Fitting a Nanobody to a Helical Surface of a Mor Family Protein

A surface that mixes aromatic rings with charged side chains poses a chemical problem: a binder must cover the nonpolar parts without stripping water from polar groups and leaving them unpartnered. The helices of this target, a Mor transcription activator family protein from Sphingobacteriaceae, present such a surface.

Target sequence: MPVSKIKSNIEIINELKSTGALKSLVQCGLFPAKVVYHREIYFYVDAKVEAGEKKSHAVREAAIQFNIDERNIYRILKSFSSKFLYIYE

Starting nanobody: QVQLQESGGGLVQAGGSLRLSCAASGSISSIIYMGWYRQAPGKQRELVAHSTNFGPPNYADSVKGRFTISRDNAKNTVYLQMNSLKPEDTAVYYCNAIVINSGNTARNYWGQGTQVTVSS

Co-folded model of the target and the binder:
Amino acid sequence: MPVSKIKSNIEIINELKSTGALKSLVQCGLFPAKVVYHREIYFYVDAKVEAGEKKSHAVREAAIQFNIDERNIYRILKSFSSKFLYIYE
Amino acid sequence: QVQLQESGGGLVQAGGSLRLSCAASGSISSIIYMGWYRQAPGKQRELVAHSTNFGPPNYADSVKGRFTISRDNAKNTVYLQMNSLKPEDTAVYYCNAIVINSGNTARNYWGQGTQVTVSS
């Protein structure tokens, strides 16, 4: 019986991390190593916004902390927040 | 729920050393950021040192070369080794962490603070 669920990319990445599959996929070359790094940037900004900080301010702080420009951070946030139907067979 | 517990503060003579510890406990999947801030009386809280899981740690200019941040991920603990202490290092030191809990939600946490007093 097929199992389906709407999931964001961050939810998918978190599942791979929790099973150890994310590490394996990076080590074997199927995933770029930066996915692990970008996941932490996503959560850094998310936690600051959840604590009441303006998103633009949290992004500027993340740019300093992670030494990455703000435009790339916004792209990471958008990519990881995207949702799609995820179907298991 | 996540809790941060600082320890290791106290009174020390100028030129001395202290090691602060901050242990995170509770519903923790991973810790993606840990850092130390300090606040002297009548002043704003300021960054001292912080660490992510990637890249080198970042330090305030006033403590570079004297303070070292390190982590023990098995114990969910961050340390601040403070050497060559000066009276101007006197402050309440606060642990800060961003923690992903077992429900995959990231939250920002602060400890209660530990007093460091450096006498001349």
């Amino acid at each position: 019986m097929p199992v389906s669920k709407i999931k964001s990319n961050i939810e998918i990445i978190n599942e791979l991390k929790s099973t150890g599959a994310l590490k394996s996929l990076v080590q074997c070359g199927l995933f770029p190593a930066k996915v692990v790094y970008h996941r932490e940037i996503y959560f850094y900004v998310d936690a600051k916004v959840e604590a009441g900080e303006k998103k633009s301010h949290a992004v500027r702080e993340a740019a300093i902390q992670f030494n990455i420009d703000e435009r790339n951070i916004y792209r990471i946030l958008k990519s990881f927040s995207s949702k799609f139907l995820y179907i298991y067979e | 729920q996540v809790q941060l517990q600082e320890s290791g503060g106290g009174l020390v003579q100028a030129g001395g050393s202290l090691r602060l510890s901050c242990a995170a406990s509770g519903s923790i999947s991973s810790i993606i950021y840990m850092g130390w801030y300090r606040q002297a009386p009548g002043k704003q809280r300021e960054l001292v040192a912080h660490s992510t899981n990637f890249g080198p740690p970042n330090y305030a200019d006033s403590v570079k070369g004297r303070f070292t941040i390190s982590r023990d991920n098995a114990k969910n603990t961050v340390y601040l080794q403070m050497n060559s202490l000066k009276p101007e290092d006197t402050a309440v030191y606060y642990c800060n962490a961003i923690v992903i809990n077992s429900g995959n939600t990231a939250r920002n946490y602060w400890g209660q603070g530990t007093q460091v007093t450096v006498s001349s």

All structures and binding effects here are computed predictions, not experimental measurements. Residues are numbered sequentially along each chain, with no antibody numbering scheme. Each trial mutates the working design, the best binder so far, and is judged against it.

Trial 1 combines Asn58Ile in CDR2 with Ala106Leu in CDR3. Asn58 grazes target Gln65, and Ala106 rests on target Phe43. For binding to the target, the pair is predicted to be detrimental. No reliable pose emerges to explain why, and the starting design stays.

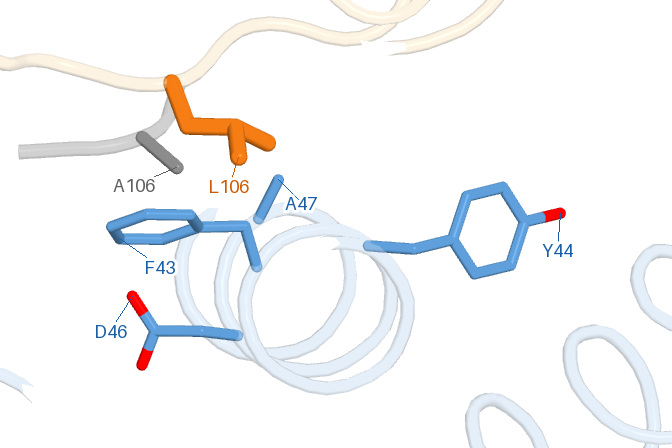
Ala106Leu near target Phe43 and Ala47, with the old side chain gray, the new one orange and target residues blue. These views use one predicted model apiece and draw its polar contacts as dashes; some don't hold up in repeat predictions, and the text doesn't count them.

Trial 2 makes Ser29Asp in CDR1 and Asn104Phe in CDR3. Ser29 has no steady partner, while Asn104 touches target Asn14. With these mutations, the binder is predicted to hold the target far more firmly. Asp29 forms salt bridges with target Lys17 and Arg39, and Phe104 lies across target Asn14 and Ser18. Charge pairing and broader packing may both contribute, and both mutations enter the working design.

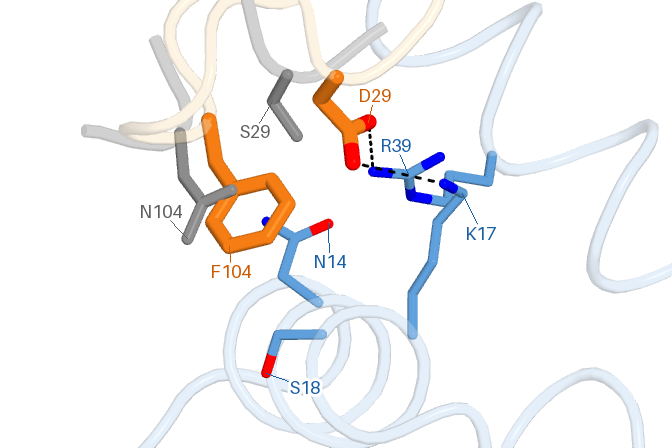
Ser29Asp and Asn104Phe with target Asn14, Lys17, Ser18 and Arg39.

Trial 3 applies Asp29Leu and Phe104Asn to the residues making those same contacts. The computed binding verdict is strongly unfavorable. The variant cannot be placed with confidence, but leucine cannot form salt bridges and asparagine offers less surface, so either loss could matter.

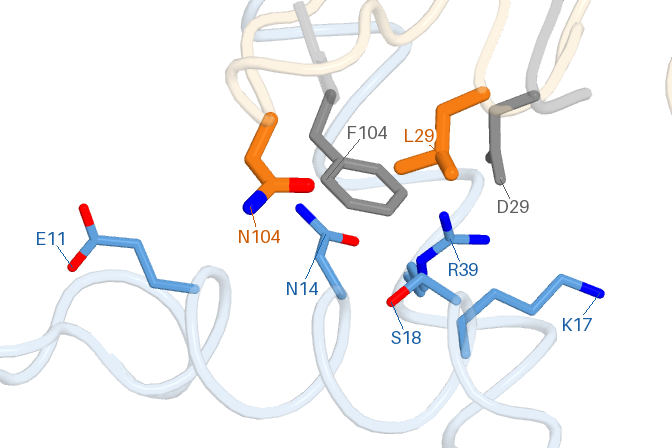
Asp29Leu and Phe104Asn with target Asn14, Lys17, Ser18 and Arg39.

Trial 4 pairs Asp29Leu with Arg107Met, replacing the bridging aspartate and an arginine that brushes target Ala47 and Glu50. Relative to the working design, the variant is predicted to be a far poorer binder. Its pose is uncertain, though a hydrocarbon would seem ill suited to the target's basic patch.

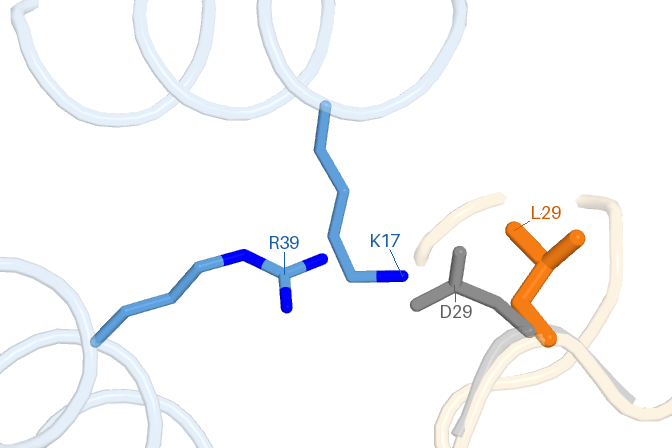
Asp29Leu laid onto the earlier design's pose, beside target Lys17 and Arg39.

Trial 5 puts serine at the same positions, with Asp29Ser and Arg107Ser. The modelled effect on binding is highly detrimental. Ser29 finds no lasting contact, and Ser107 only skims target Ala47. Phe104 is still present, which suggests that the ring cannot make up for the missing charges.

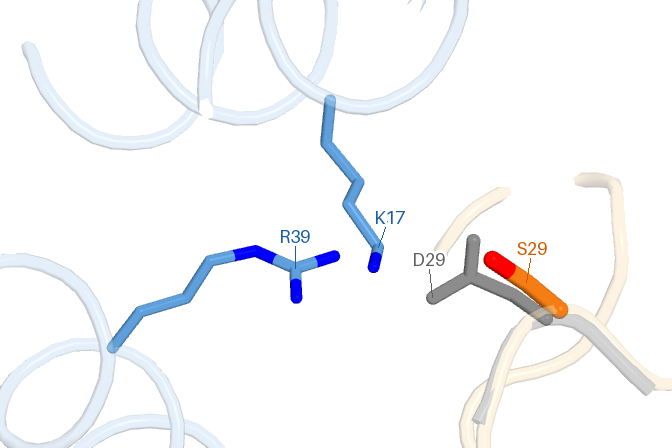
Asp29Ser beside target Lys17 and Arg39.

Trial 6 introduces Thr52Lys and Ala106Val, where the old residues lie against target Phe66 and Phe43, respectively. The binder is expected to hold the target much less firmly. No dependable pose results. A charge beside one ring or a branched side chain against the other might be responsible.

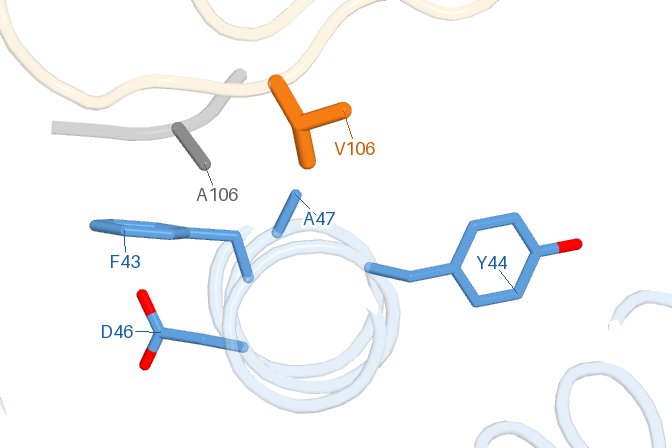
Ala106Val with target Phe43, Tyr44, Asp46 and Ala47.

Trial 7 makes Ile32Tyr and His50Tyr. Ile32 sits among target Glu40, Phe43 and Tyr44, and His50 hydrogen bonds to target Gln65. The predicted verdict on binding is strongly unfavorable, with no settled pose. The larger rings may crowd the interface or disrupt the hydrogen bond.

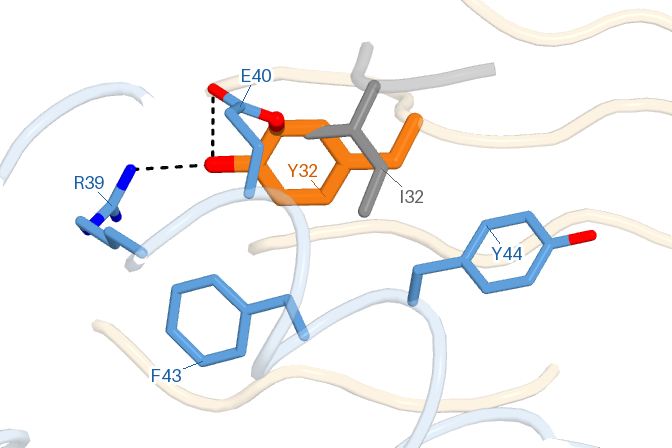
Ile32Tyr with target Glu40, Phe43 and Tyr44.

Trial 8 joins Ala106Val, next to target Phe43, with Asn108Asp, where asparagine lightly touches target Ala47 and Lys48. The pair makes a far poorer predicted binder than the working design. Yet Val106 reaches target Phe43, Asp46 and Ala47, and Asp108 forms a salt bridge with target Lys48. These added contacts do not explain the loss.

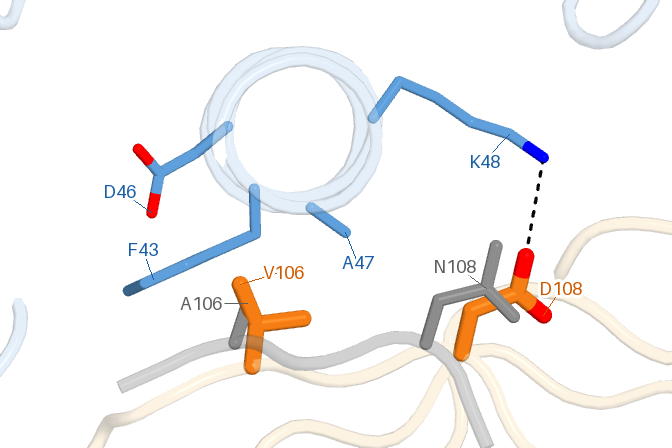
Ala106Val and Asn108Asp with target Phe43, Asp46, Ala47 and Lys48.

Trial 9 makes Ile100Val, at another contact with target Phe43, and Asn108Val, at the same loosely engaged asparagine. For binding, the pair is computed to be beneficial. Val100 still meets the ring, while Val108 settles against target Ala47 and Ala51. A nonpolar side chain plausibly suits these methyl groups, although the mutations' effects are not separated. Both are carried forward.

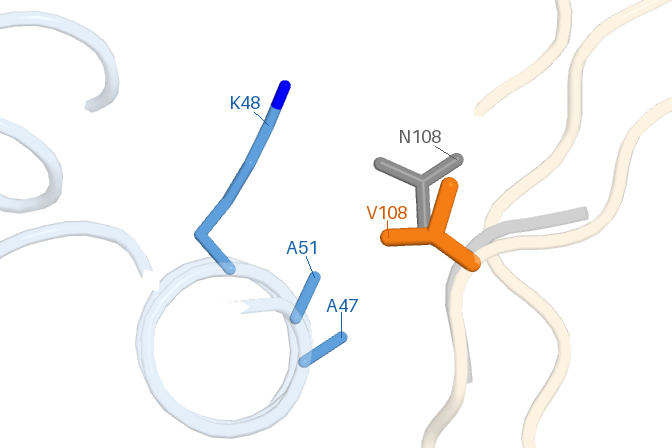
Asn108Val with target Ala47, Lys48 and Ala51.

Trial 10 brings Val100Met and Phe104His, replacing the valine on target Phe43 and the ring over target Asn14 and Ser18. The binder is predicted to hold on far less firmly. Met100 keeps its contact, but His104 scarcely reaches target Asn14 and Phe43. Elsewhere, Val108 gains contact with target Lys48, while Asp29 loses its salt bridges and its packing against target Lys17. The mutations may therefore shift how the whole binder sits.

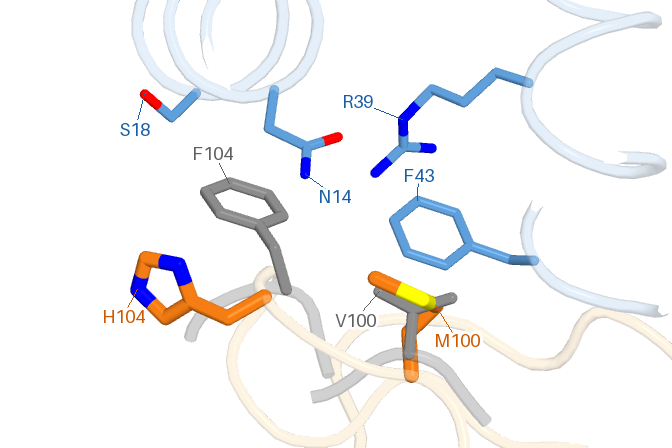
Val100Met and Phe104His with target Asn14, Ser18, Arg39 and Phe43.

Trial 11 combines Asn53Val with Phe104Asn, changing the same ring and a CDR2 residue that hydrogen bonds to target Glu40. The modelled binding verdict is strongly unfavorable. Val53 touches the glutamate without bonding to it, Asn104 meets target Asn14 but not Ser18, and Asp29 loses its packing against target Lys17. Both the missing hydrogen bond and the reduced packing are plausible causes.

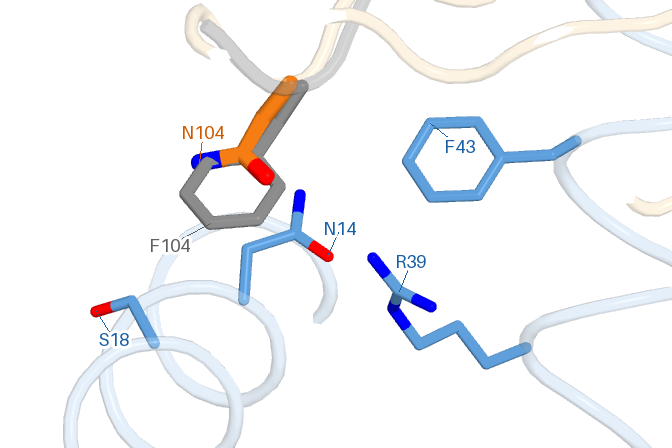
Phe104Asn with target Asn14 and Ser18.

Trial 12 makes Ser51Tyr, at a glancing contact with target Gln65, and Ala106Trp, against target Phe43. Relative to the working design, predicted binding is far poorer, and the pose is unresolved. Large rings probably need more room than these small residues leave.

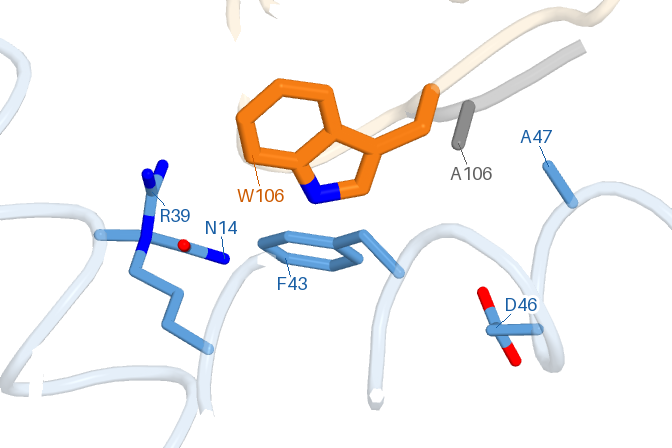
Ala106Trp with target Phe43, Asp46 and Ala47.

Trial 13 pairs Ile32Tyr with Ile98Asp. Both isoleucines touch target Tyr44, and Ile98 also meets target Ala47 and Lys48. The pair is predicted to be highly detrimental to binding. No trustworthy pose is found, so crowding by tyrosine and burial of a carboxylate remain only possibilities.

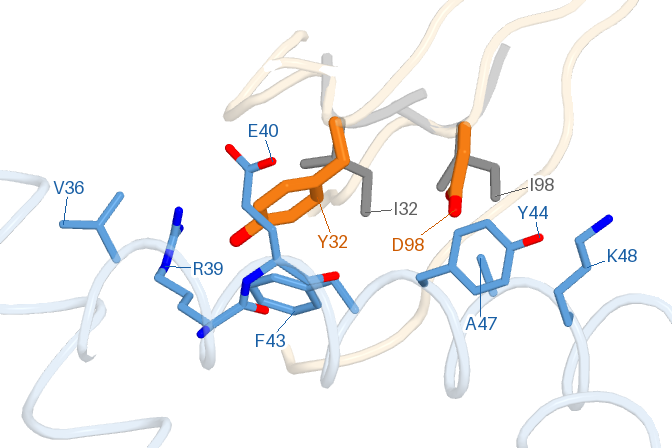
Ile32Tyr and Ile98Asp laid onto the earlier design's pose, near target Glu40, Phe43, Tyr44 and Lys48.

Trial 14 introduces Phe54Arg and Arg107Asn. Phe54 covers target Val36, Tyr37 and Glu40, and Arg107 by now forms a salt bridge with target Glu50. The binder is expected to hold the target less firmly. Arg54 touches target Tyr37 and pairs with Glu40 but leaves Val36, while Asn107 merely brushes target Ala47. The new salt bridge apparently fails to repay what is lost.

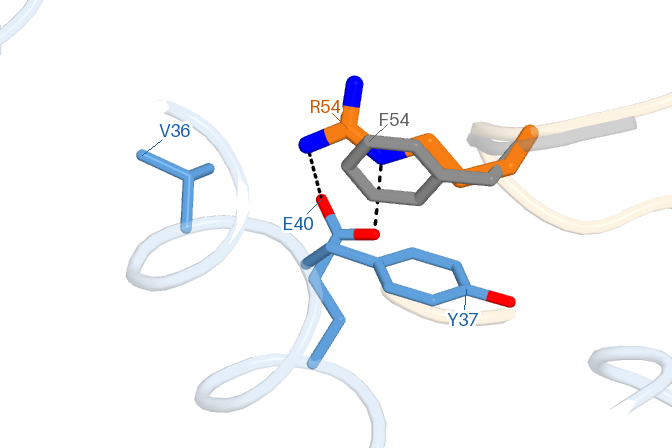
Phe54Arg with target Val36, Tyr37 and Glu40.

Trial 15 shortens neighboring CDR1 side chains with Ile31Val and Ile32Val. Ile31 has no steady partner, whereas Ile32 touches target Glu40, Phe43 and Tyr44. The computed binding verdict is favorable. Val31 remains unengaged, and Val32 keeps target Glu40 and Tyr44 but leaves Phe43. These contacts offer no clear reason for the gain. Both mutations join the working design.

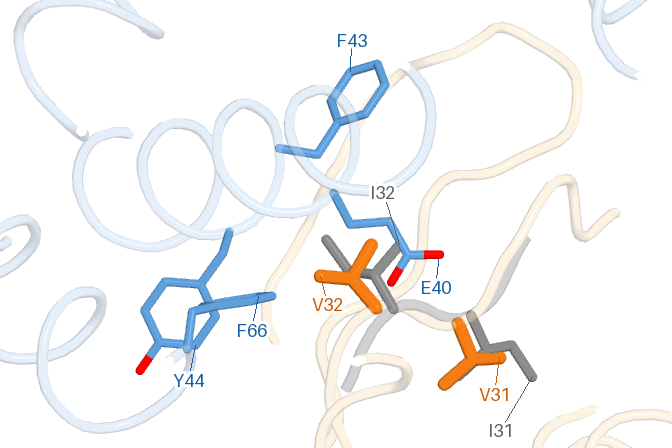
Ile31Val and Ile32Val with target Glu40, Phe43 and Tyr44.

Trial 16 makes Asp29Asn and Tyr33Lys. Asp29 bridges target Lys17 and Arg39, and Tyr33 lies against target Tyr44 and Gln65. The variant is modelled as a far poorer binder, with no reliable pose. Asparagine keeps aspartate's shape without its charge, which again points to the salt bridges, but losing the ring could also be costly.

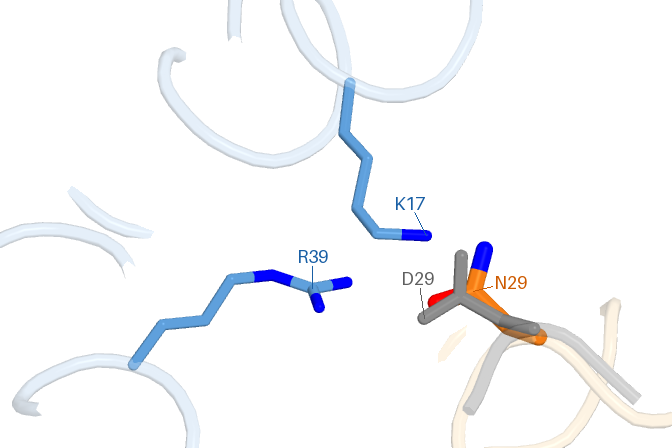
Asp29Asn laid onto the earlier design's pose, beside target Lys17 and Arg39.

Trial 17 combines Phe104Met, over target Asn14 and Ser18, with Ala106Val, where alanine now touches target Phe43 and Ala47. The predicted effect on binding is highly detrimental, and the placement is uncertain. Every enlargement of Ala106 has accompanied a loss, suggesting limited room, though always alongside another mutation.

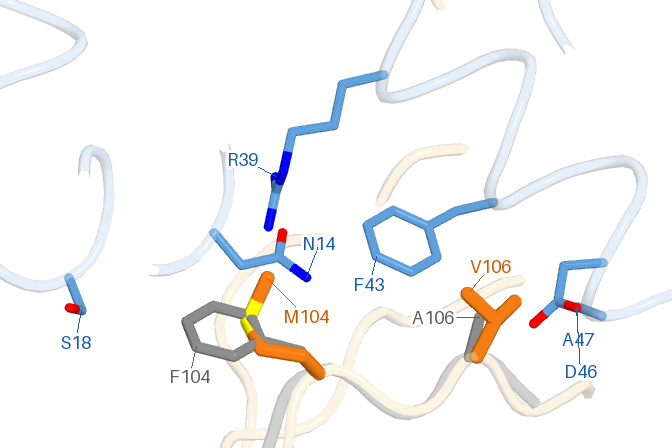
Phe104Met and Ala106Val laid onto the earlier design's pose, near target Asn14, Ser18, Phe43 and Ala47.

Trial 18 makes Tyr33Phe, against target Tyr44 and Gln65, and Asn53Glu, at the hydrogen bond to target Glu40. The binder is predicted to hold the target less firmly. Phe33 preserves the ring's contacts, but Glu53 puts its negative charge near the target glutamate, and Ala106 loses touch with target Ala47. Repulsion in place of a hydrogen bond is the likeliest cause.

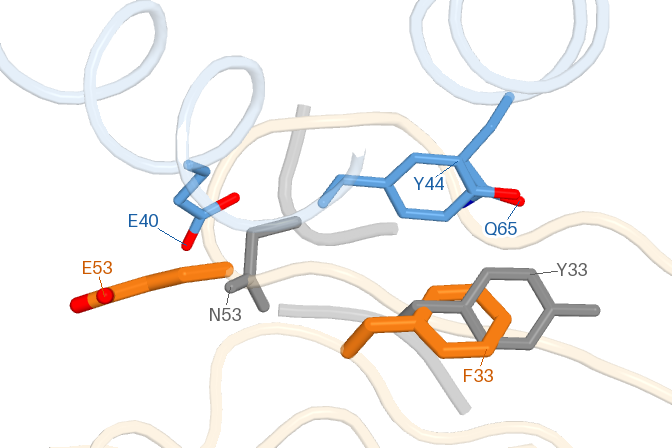
Tyr33Phe and Asn53Glu with target Glu40, Tyr44 and Gln65.

Trial 19 pairs Phe104Tyr, over target Asn14 and Ser18, with Val108Asn, where valine rests on target Ala47. The computed binding verdict is unfavorable. Tyr104 touches target Asn14 and hydrogen bonds to its backbone but leaves Ser18, and Asn108 hardly reaches target Ala47. The added bond seems not to offset the lost packing.

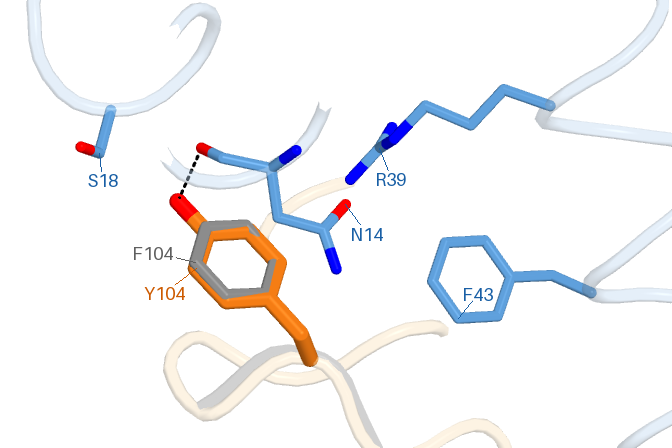
Phe104Tyr with target Asn14 and Ser18.

The best design is thus the one from trial 15, carrying Ser29Asp, Ile31Val, Ile32Val, Ile100Val, Asn104Phe and Asn108Val. It is predicted to bind far better than the starting nanobody, with moderate confidence in the modelled interface.

Final sequence: QVQLQESGGGLVQAGGSLRLSCAASGSIDSVVYMGWYRQAPGKQRELVAHSTNFGPPNYADSVKGRFTISRDNAKNTVYLQMNSLKPEDTAVYYCNAIVVNSGFTARVYWGQGTQVTVSS

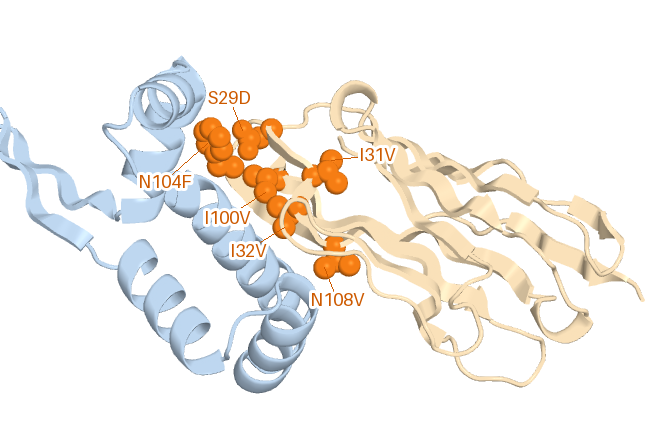
The final complex, with the target pale blue, the binder pale orange and side chains that differ from the start as orange spheres.

The predictions favor a binder that covers target Phe43, Tyr44 and Ala47 with aliphatic side chains, here Val32, Ile98, Val100, Ala106 and Val108. Around these, they favor aromatic rings: Tyr33 on target Tyr44 and Gln65, Phe54 on target Val36 and Tyr37, and Phe104 on target Asn14 and Ser18. The preferred polar partners are Asp29 for target Lys17 and Arg39, Arg107 for target Glu50, and the hydrogen-bonding Asn53 and His50 for target Glu40 and Gln65, respectively.

Because the mutations come in pairs, each preference is an inference. Taken together, the predictions argue against removing the binder's negative charge at position 29, adding bulk at 32 or 106, placing an acid at 53 or 98, or replacing phenylalanine at 104. They also caution against trading established packing for a new salt bridge or hydrogen bond.